The target is the forkhead-associated domain protein of Aquihabitans daechungensis, possibly a single domain of it.

Target sequence: MEVAVAAVIGRSPDCDVSLGDTYLSSRHARVALDEGELTLEDLGSTNGTYVNEQMITGRVHLERGDVVQVGGVLFEVVR

Starting nanobody binder, numbered sequentially along the chain: DVQLVESGGGLVQPGGSLRLSCAASGRTISSYPMGWFRQAPGKAREFVVAIFSRGRTKDAVSLEGRFTISRDNAKNTVYLQINSLRPEDTAVYYCASPEGFRLVPISDEESYDYWGQGTLVTVSS

Predicted complex (target, then binder):
Amino acid sequence: MEVAVAAVIGRSPDCDVSLGDTYLSSRHARVALDEGELTLEDLGSTNGTYVNEQMITGRVHLERGDVVQVGGVLFEVVR
Amino acid sequence: DVQLVESGGGLVQPGGSLRLSCAASGRTISSYPMGWFRQAPGKAREFVVAIFSRGRTKDAVSLEGRFTISRDNAKNTVYLQINSLRPEDTAVYYCASPEGFRLVPISDEESYDYWGQGTLVTVSS
């Protein structure tokens, strides 16, 4: 997934990234590109959102090489 | 230009083991995720295992841990160790790496832009 402005990740087909994973909430997390910086926030998910195996609270900055877990799905930030 | 070259395939007996190699040029493998996929005759290509740039790994649950990825950063080479080989493991095995700036699920083949030519593993029946 290439992020131009923002993308919502979730199980709902209305999400920008719609995945069928059992552990995803309908609208689980949001990734955004703000002034050249990639950020991630959890949208009140049931199972949480993790960066490098630590649950995030609030909005966090992502760096190249970070591993993001949204439900049961793992992503890498590739710059 | 990024090039990936697989090697180490061949004919093996059921229950055996094999190590495949993927030599990379044109990029430093420790700076990108690397994945292994395979394609059996008449089947779609499927995810086997991947290594994240910082060393975490993710394998396909259906393969029950028989496939292990590793790398040697000094040789810029990724390995696939295949244990307890079964006839259904017969396939062409490919290594792959993504390009550019992405946030992508590591197990999807669409996440990967550079692919090797593949190396054939045949497990006798």

All structures are predicted, and every effect on binding is computed from them rather than measured.

Carrying the binder swaps R56K and I106H, the complex is predicted to be far less stable than the baseline, the best design so far. Originally, R56 in CDR2 forms a salt bridge with target E53 and rests against V67, while I106 in CDR3 makes a backbone hydrogen bond with target L74. The candidate cannot be placed reliably, and the effects of the swaps cannot be separated.

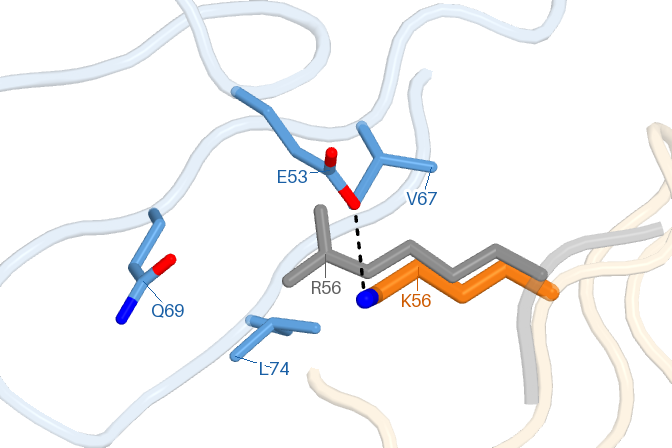
R56K near target E53, V67, Q69 and L74, with the old side chain gray, the new one orange and target residues blue. Only one of the repeated predictions is pictured each time, with dashes for its possible hydrogen bonds; the discussion ignores those that don't recur across predictions.

Predicted affinity following S31E is roughly maintained, and the baseline stays. S31 in CDR1 hydrogen-bonds through its backbone to target R64, whereas glutamate only grazes that residue. An opposite charge nearby evidently does not guarantee a salt bridge.

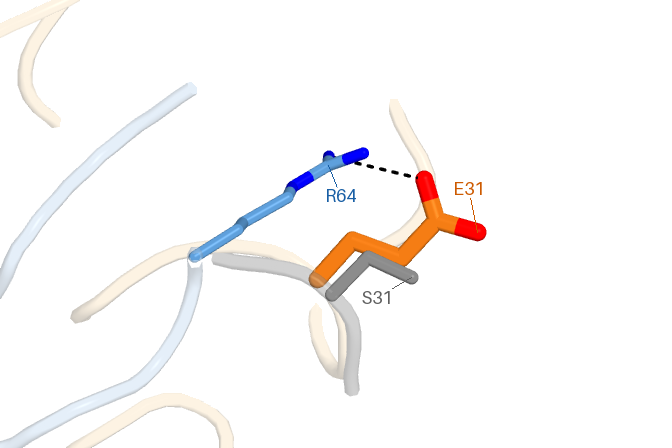
S31E beside target R64.

With L103F, the binder appears to bind about as tightly in the model, so leucine stays. This CDR3 side chain sits among target V31, V68, F75 and V77. Phenylalanine keeps those contacts and reaches I9 but loses the packing and backbone bond with M1, plausibly an even trade.

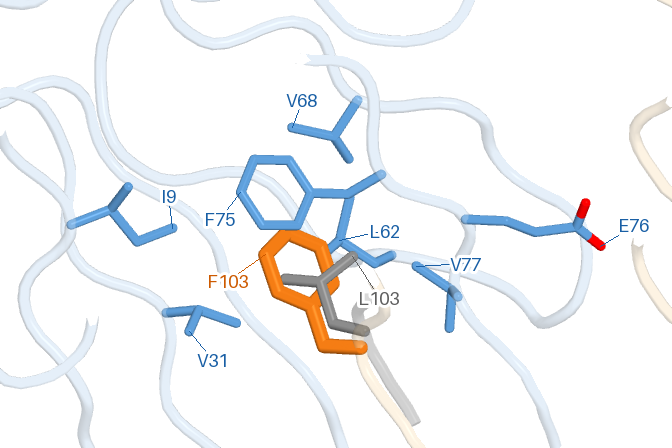
L103F among target I9, V31, V68, F75 and V77.

Following F52Y, the binder is predicted to bind more weakly. F52 in CDR2 lies against target V67, L74 and E76, and the tyrosine candidate has no dependable placement. The added hydroxyl may suit this largely nonpolar patch poorly.

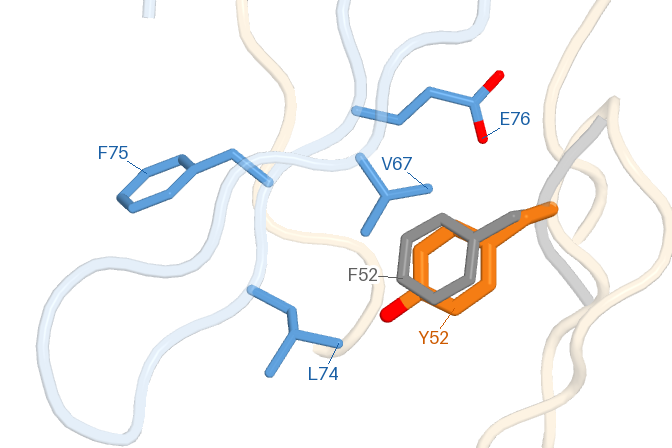
F52Y near target V67, L74 and E76.

The Y32M candidate is impaired in predicted binding. Y32 in CDR1 covers target V78, and with methionine the binding arrangement becomes uncertain. A flexible chain may be a poor substitute for the broad ring.

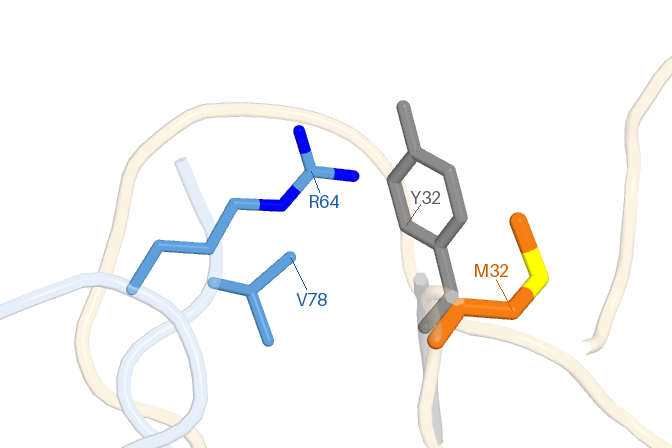
Y32M near target R64 and V78.

Carrying S31Q and G100E, the modelled complex appears about as stable as the baseline, and neither swap is kept. Q31 has no lasting contact with target R64, and E100 in CDR3, like glycine, merely brushes target V78 and R79. Binder R54 gains a hydrogen bond to the target's G65 backbone, while binder L103 loses touch with V68.

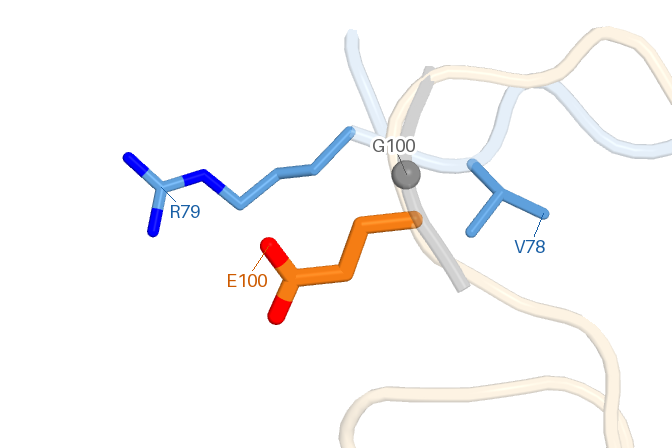
G100E beside target V78 and R79.

Predicted affinity following F101G increases greatly, and this candidate becomes the baseline. F101 in CDR3 leans on target R79, whereas glycine makes a backbone hydrogen bond to target E2. Neighbouring binder R102 also gains contacts with target L33 and L38. Removing the ring and freeing the backbone probably lets the loop settle more favorably.

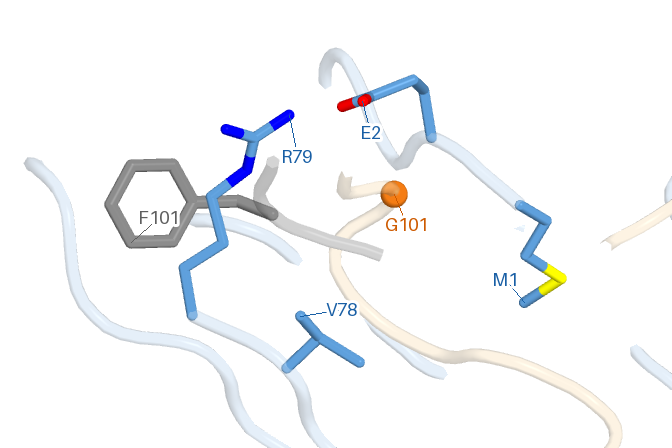
F101G near target M1, E2, V78 and R79.

With Y32T and G100T, the binder is expected to bind far less tightly. The baseline has Y32 against target V78 and G100 only skimming R79, and the candidate yields no trustworthy arrangement. Losing the tyrosine would fit the Y32M result, but T100 may also contribute.

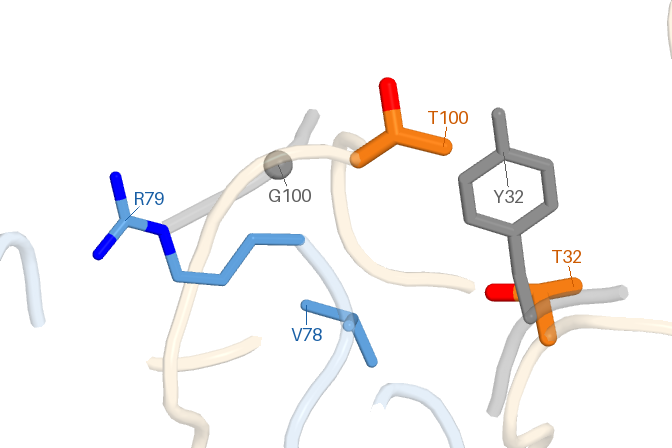
G100T and Y32T near target V78 and R79.

Following P105N, the binder is predicted to bind more strongly, and the swap joins the baseline. Both residues contact target F75 from CDR3. Binder R102 picks up target V3, while binder L103 loses V68. These shifts do not clearly explain the gain, though releasing proline's backbone constraint may help.

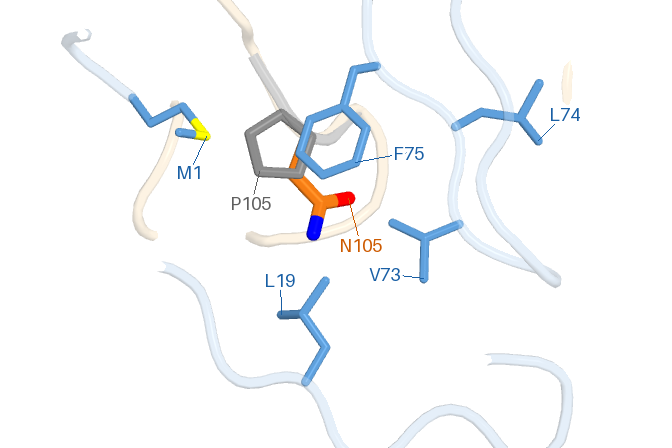
P105N near target V73, L74 and F75.

The candidate with L103F and I106F is severely impaired in predicted binding. In the baseline, L103 nestles among target M1, V31, F75 and V77, and I106 both touches L74 and bonds to its backbone. No reliable complex emerges. Since L103F was tolerated earlier, suspicion falls on I106F or the combined bulk, although the baseline has since changed.

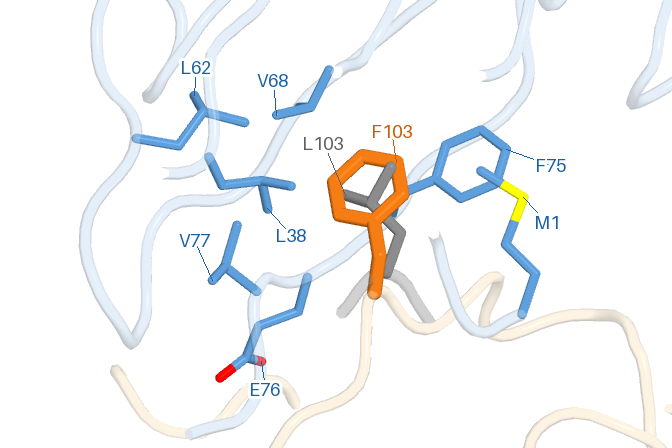
L103F among target M1, V68, F75 and V77.

Carrying R54S and L103T, the complex is computed to be far less stable than the baseline. R54 in CDR2 forms a salt bridge with target D66 and hydrogen bonds to the R64 and G65 backbone. Serine cannot match that reach, and threonine offers less nonpolar surface than L103 to the target's hydrophobic cluster. With the placement uncertain, this candidate alone cannot show which matters.

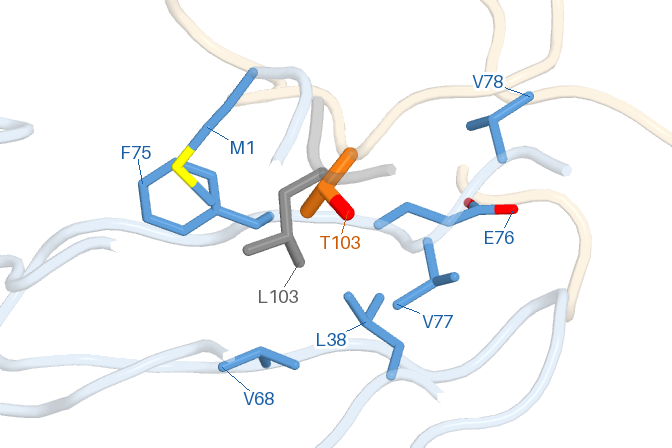
L103T among target M1, V68, F75 and V77.

Predicted affinity following I106M decreases. Methionine keeps the backbone bond with target L74 but loses isoleucine's packing against it, and a regained bond from binder S31 to target R64 does not compensate. A compact, branched side chain seems to fit better here.

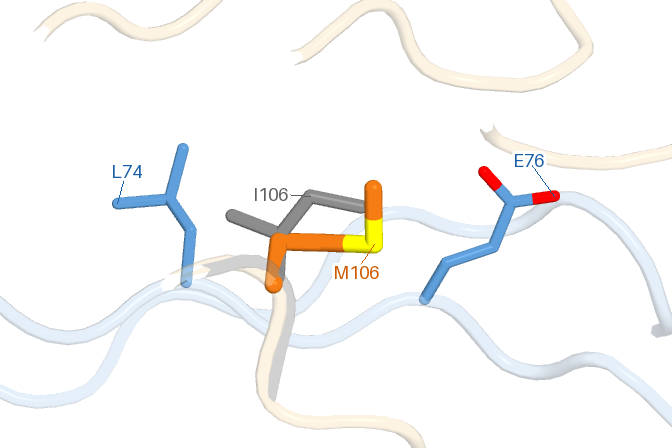
I106M beside target L74 and E76.

With R54S alone, the binder is predicted to bind about as tightly, and the baseline stays. Serine gives up the bonds to target R64, G65 and D66 and only grazes V67. Backbone bonds from binder S31 to target R64 and binder G101 to target E2 may offset this. The salt bridge thus looks dispensable, which points to L103T as the main liability in the earlier pair.

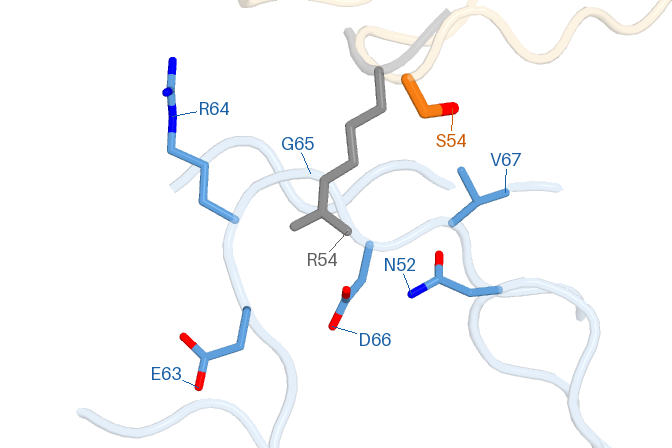
R54S near target R64, G65, D66 and V67.

Following R54K and N105V, the binder is expected to bind more weakly. K54 still touches target G65 but lacks arginine's salt bridge and hydrogen bonds. V105 keeps contact with target F75, and binder R102 loses V3. Because position 54 tolerates serine, N105V is the likelier cause, though it is not tested alone.

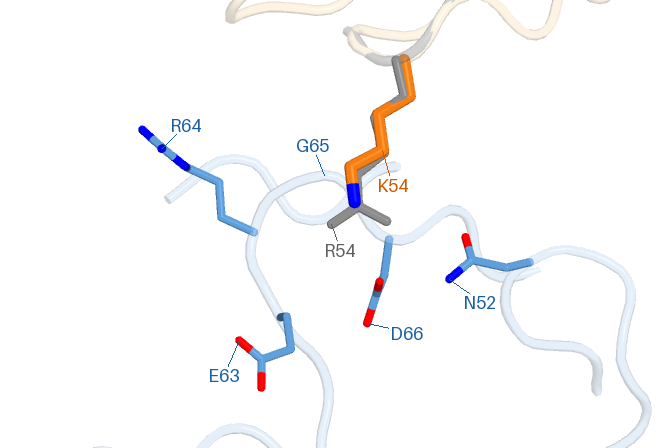
R54K near target R64, G65 and D66.

The candidate with F52L and G100P is improved in predicted binding and becomes the baseline. L52 retains target V67 and E76 but leaves L74, which binder R56 now contacts, and P100 rests against target R79. Binder K58 gains a hydrogen bond to the target's G72 backbone and binder P98 reaches V78, while binder R102 loses V3, L33 and its backbone bond with M1. A smaller residue at 52 and a stiffer CDR3 may both help, but neither is isolated.

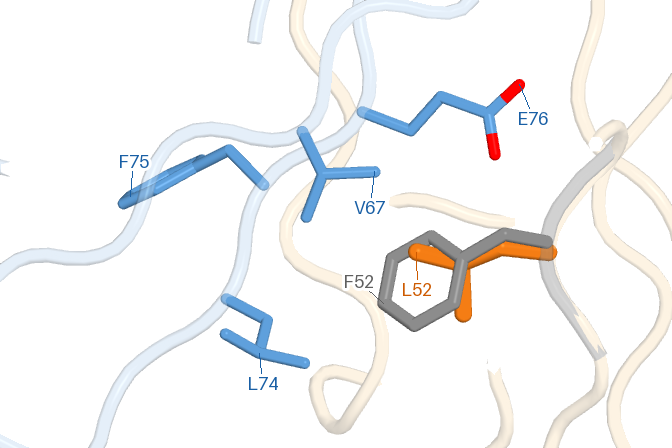
F52L near target V67, L74 and E76.

Carrying Y32H, the modelled complex appears less stable than the baseline. Histidine scarcely reaches target V78, and binder P98 loses that contact too. As with the other replacements here, the likely shortfall is the cover that tyrosine's larger ring gives the valine.

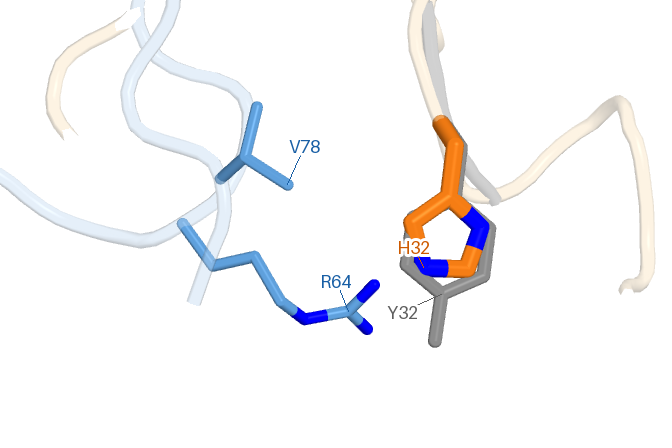
Y32H near target R64 and V78.

Predicted affinity following L52N and R102N decreases sharply. N52 keeps target V67 but loses E76. N102 touches target L38 in place of arginine's packing with M1 and backbone bond with V78. Binder R54, R56 and P98 also lose contacts with target R64, V67 and V78, respectively. The loosening is widespread and cannot be assigned to either swap.

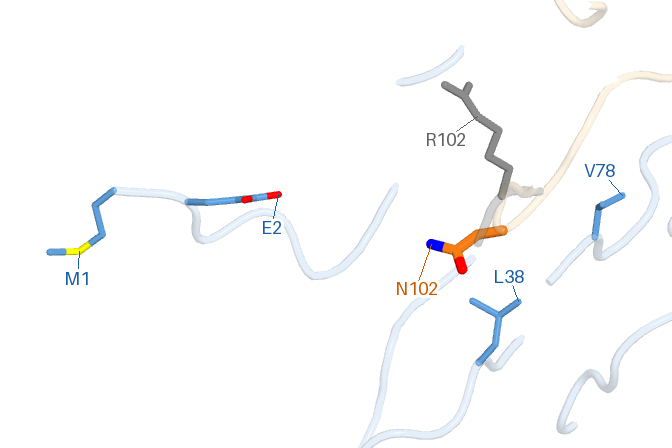
R102N near target M1, E2, L38 and V78.

The best design carries F52L, G100P, F101G and P105N. Its interface is modelled with confidence, and it is predicted to bind far better than the starting nanobody.

Final sequence: DVQLVESGGGLVQPGGSLRLSCAASGRTISSYPMGWFRQAPGKAREFVVAILSRGRTKDAVSLEGRFTISRDNAKNTVYLQINSLRPEDTAVYYCASPEPGRLVNISDEESYDYWGQGTLVTVSS

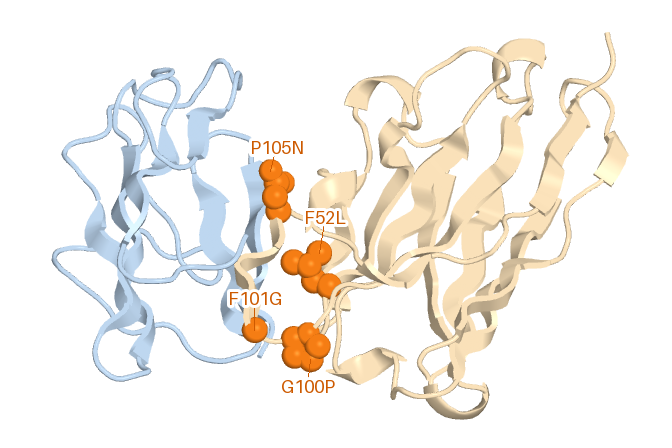
The final complex, with the target pale blue, the binder pale orange and side chains that differ from the start as orange spheres.

The predictions favor a binder whose CDR3 residues 101 to 106 run along the target's L74 to V78 strand, pairing backbone to backbone with L74, E76 and V78. Within that loop, they favor glycine at 101, asparagine over proline at 105, and isoleucine at 106 against target L74. Position 103 appears to need a sizeable hydrophobic side chain, such as leucine, for the cluster around target V31, F75 and V77. Outside CDR3, they favor tyrosine at 32 over target V78 and a nonpolar residue at 52 against target V67, with leucine doing well alongside P100.

Binder S53 hydrogen-bonds to target E76 but is never varied. Binder R56, which bridges to target E53, and binder R102 are safest retained, although each is changed only in a pair. Positions 31 and 54 look more forgiving. The predictions disfavor replacing Y32, adding polar groups at 52, shrinking 103 to threonine, and putting methionine or, less certainly, a ring at 106.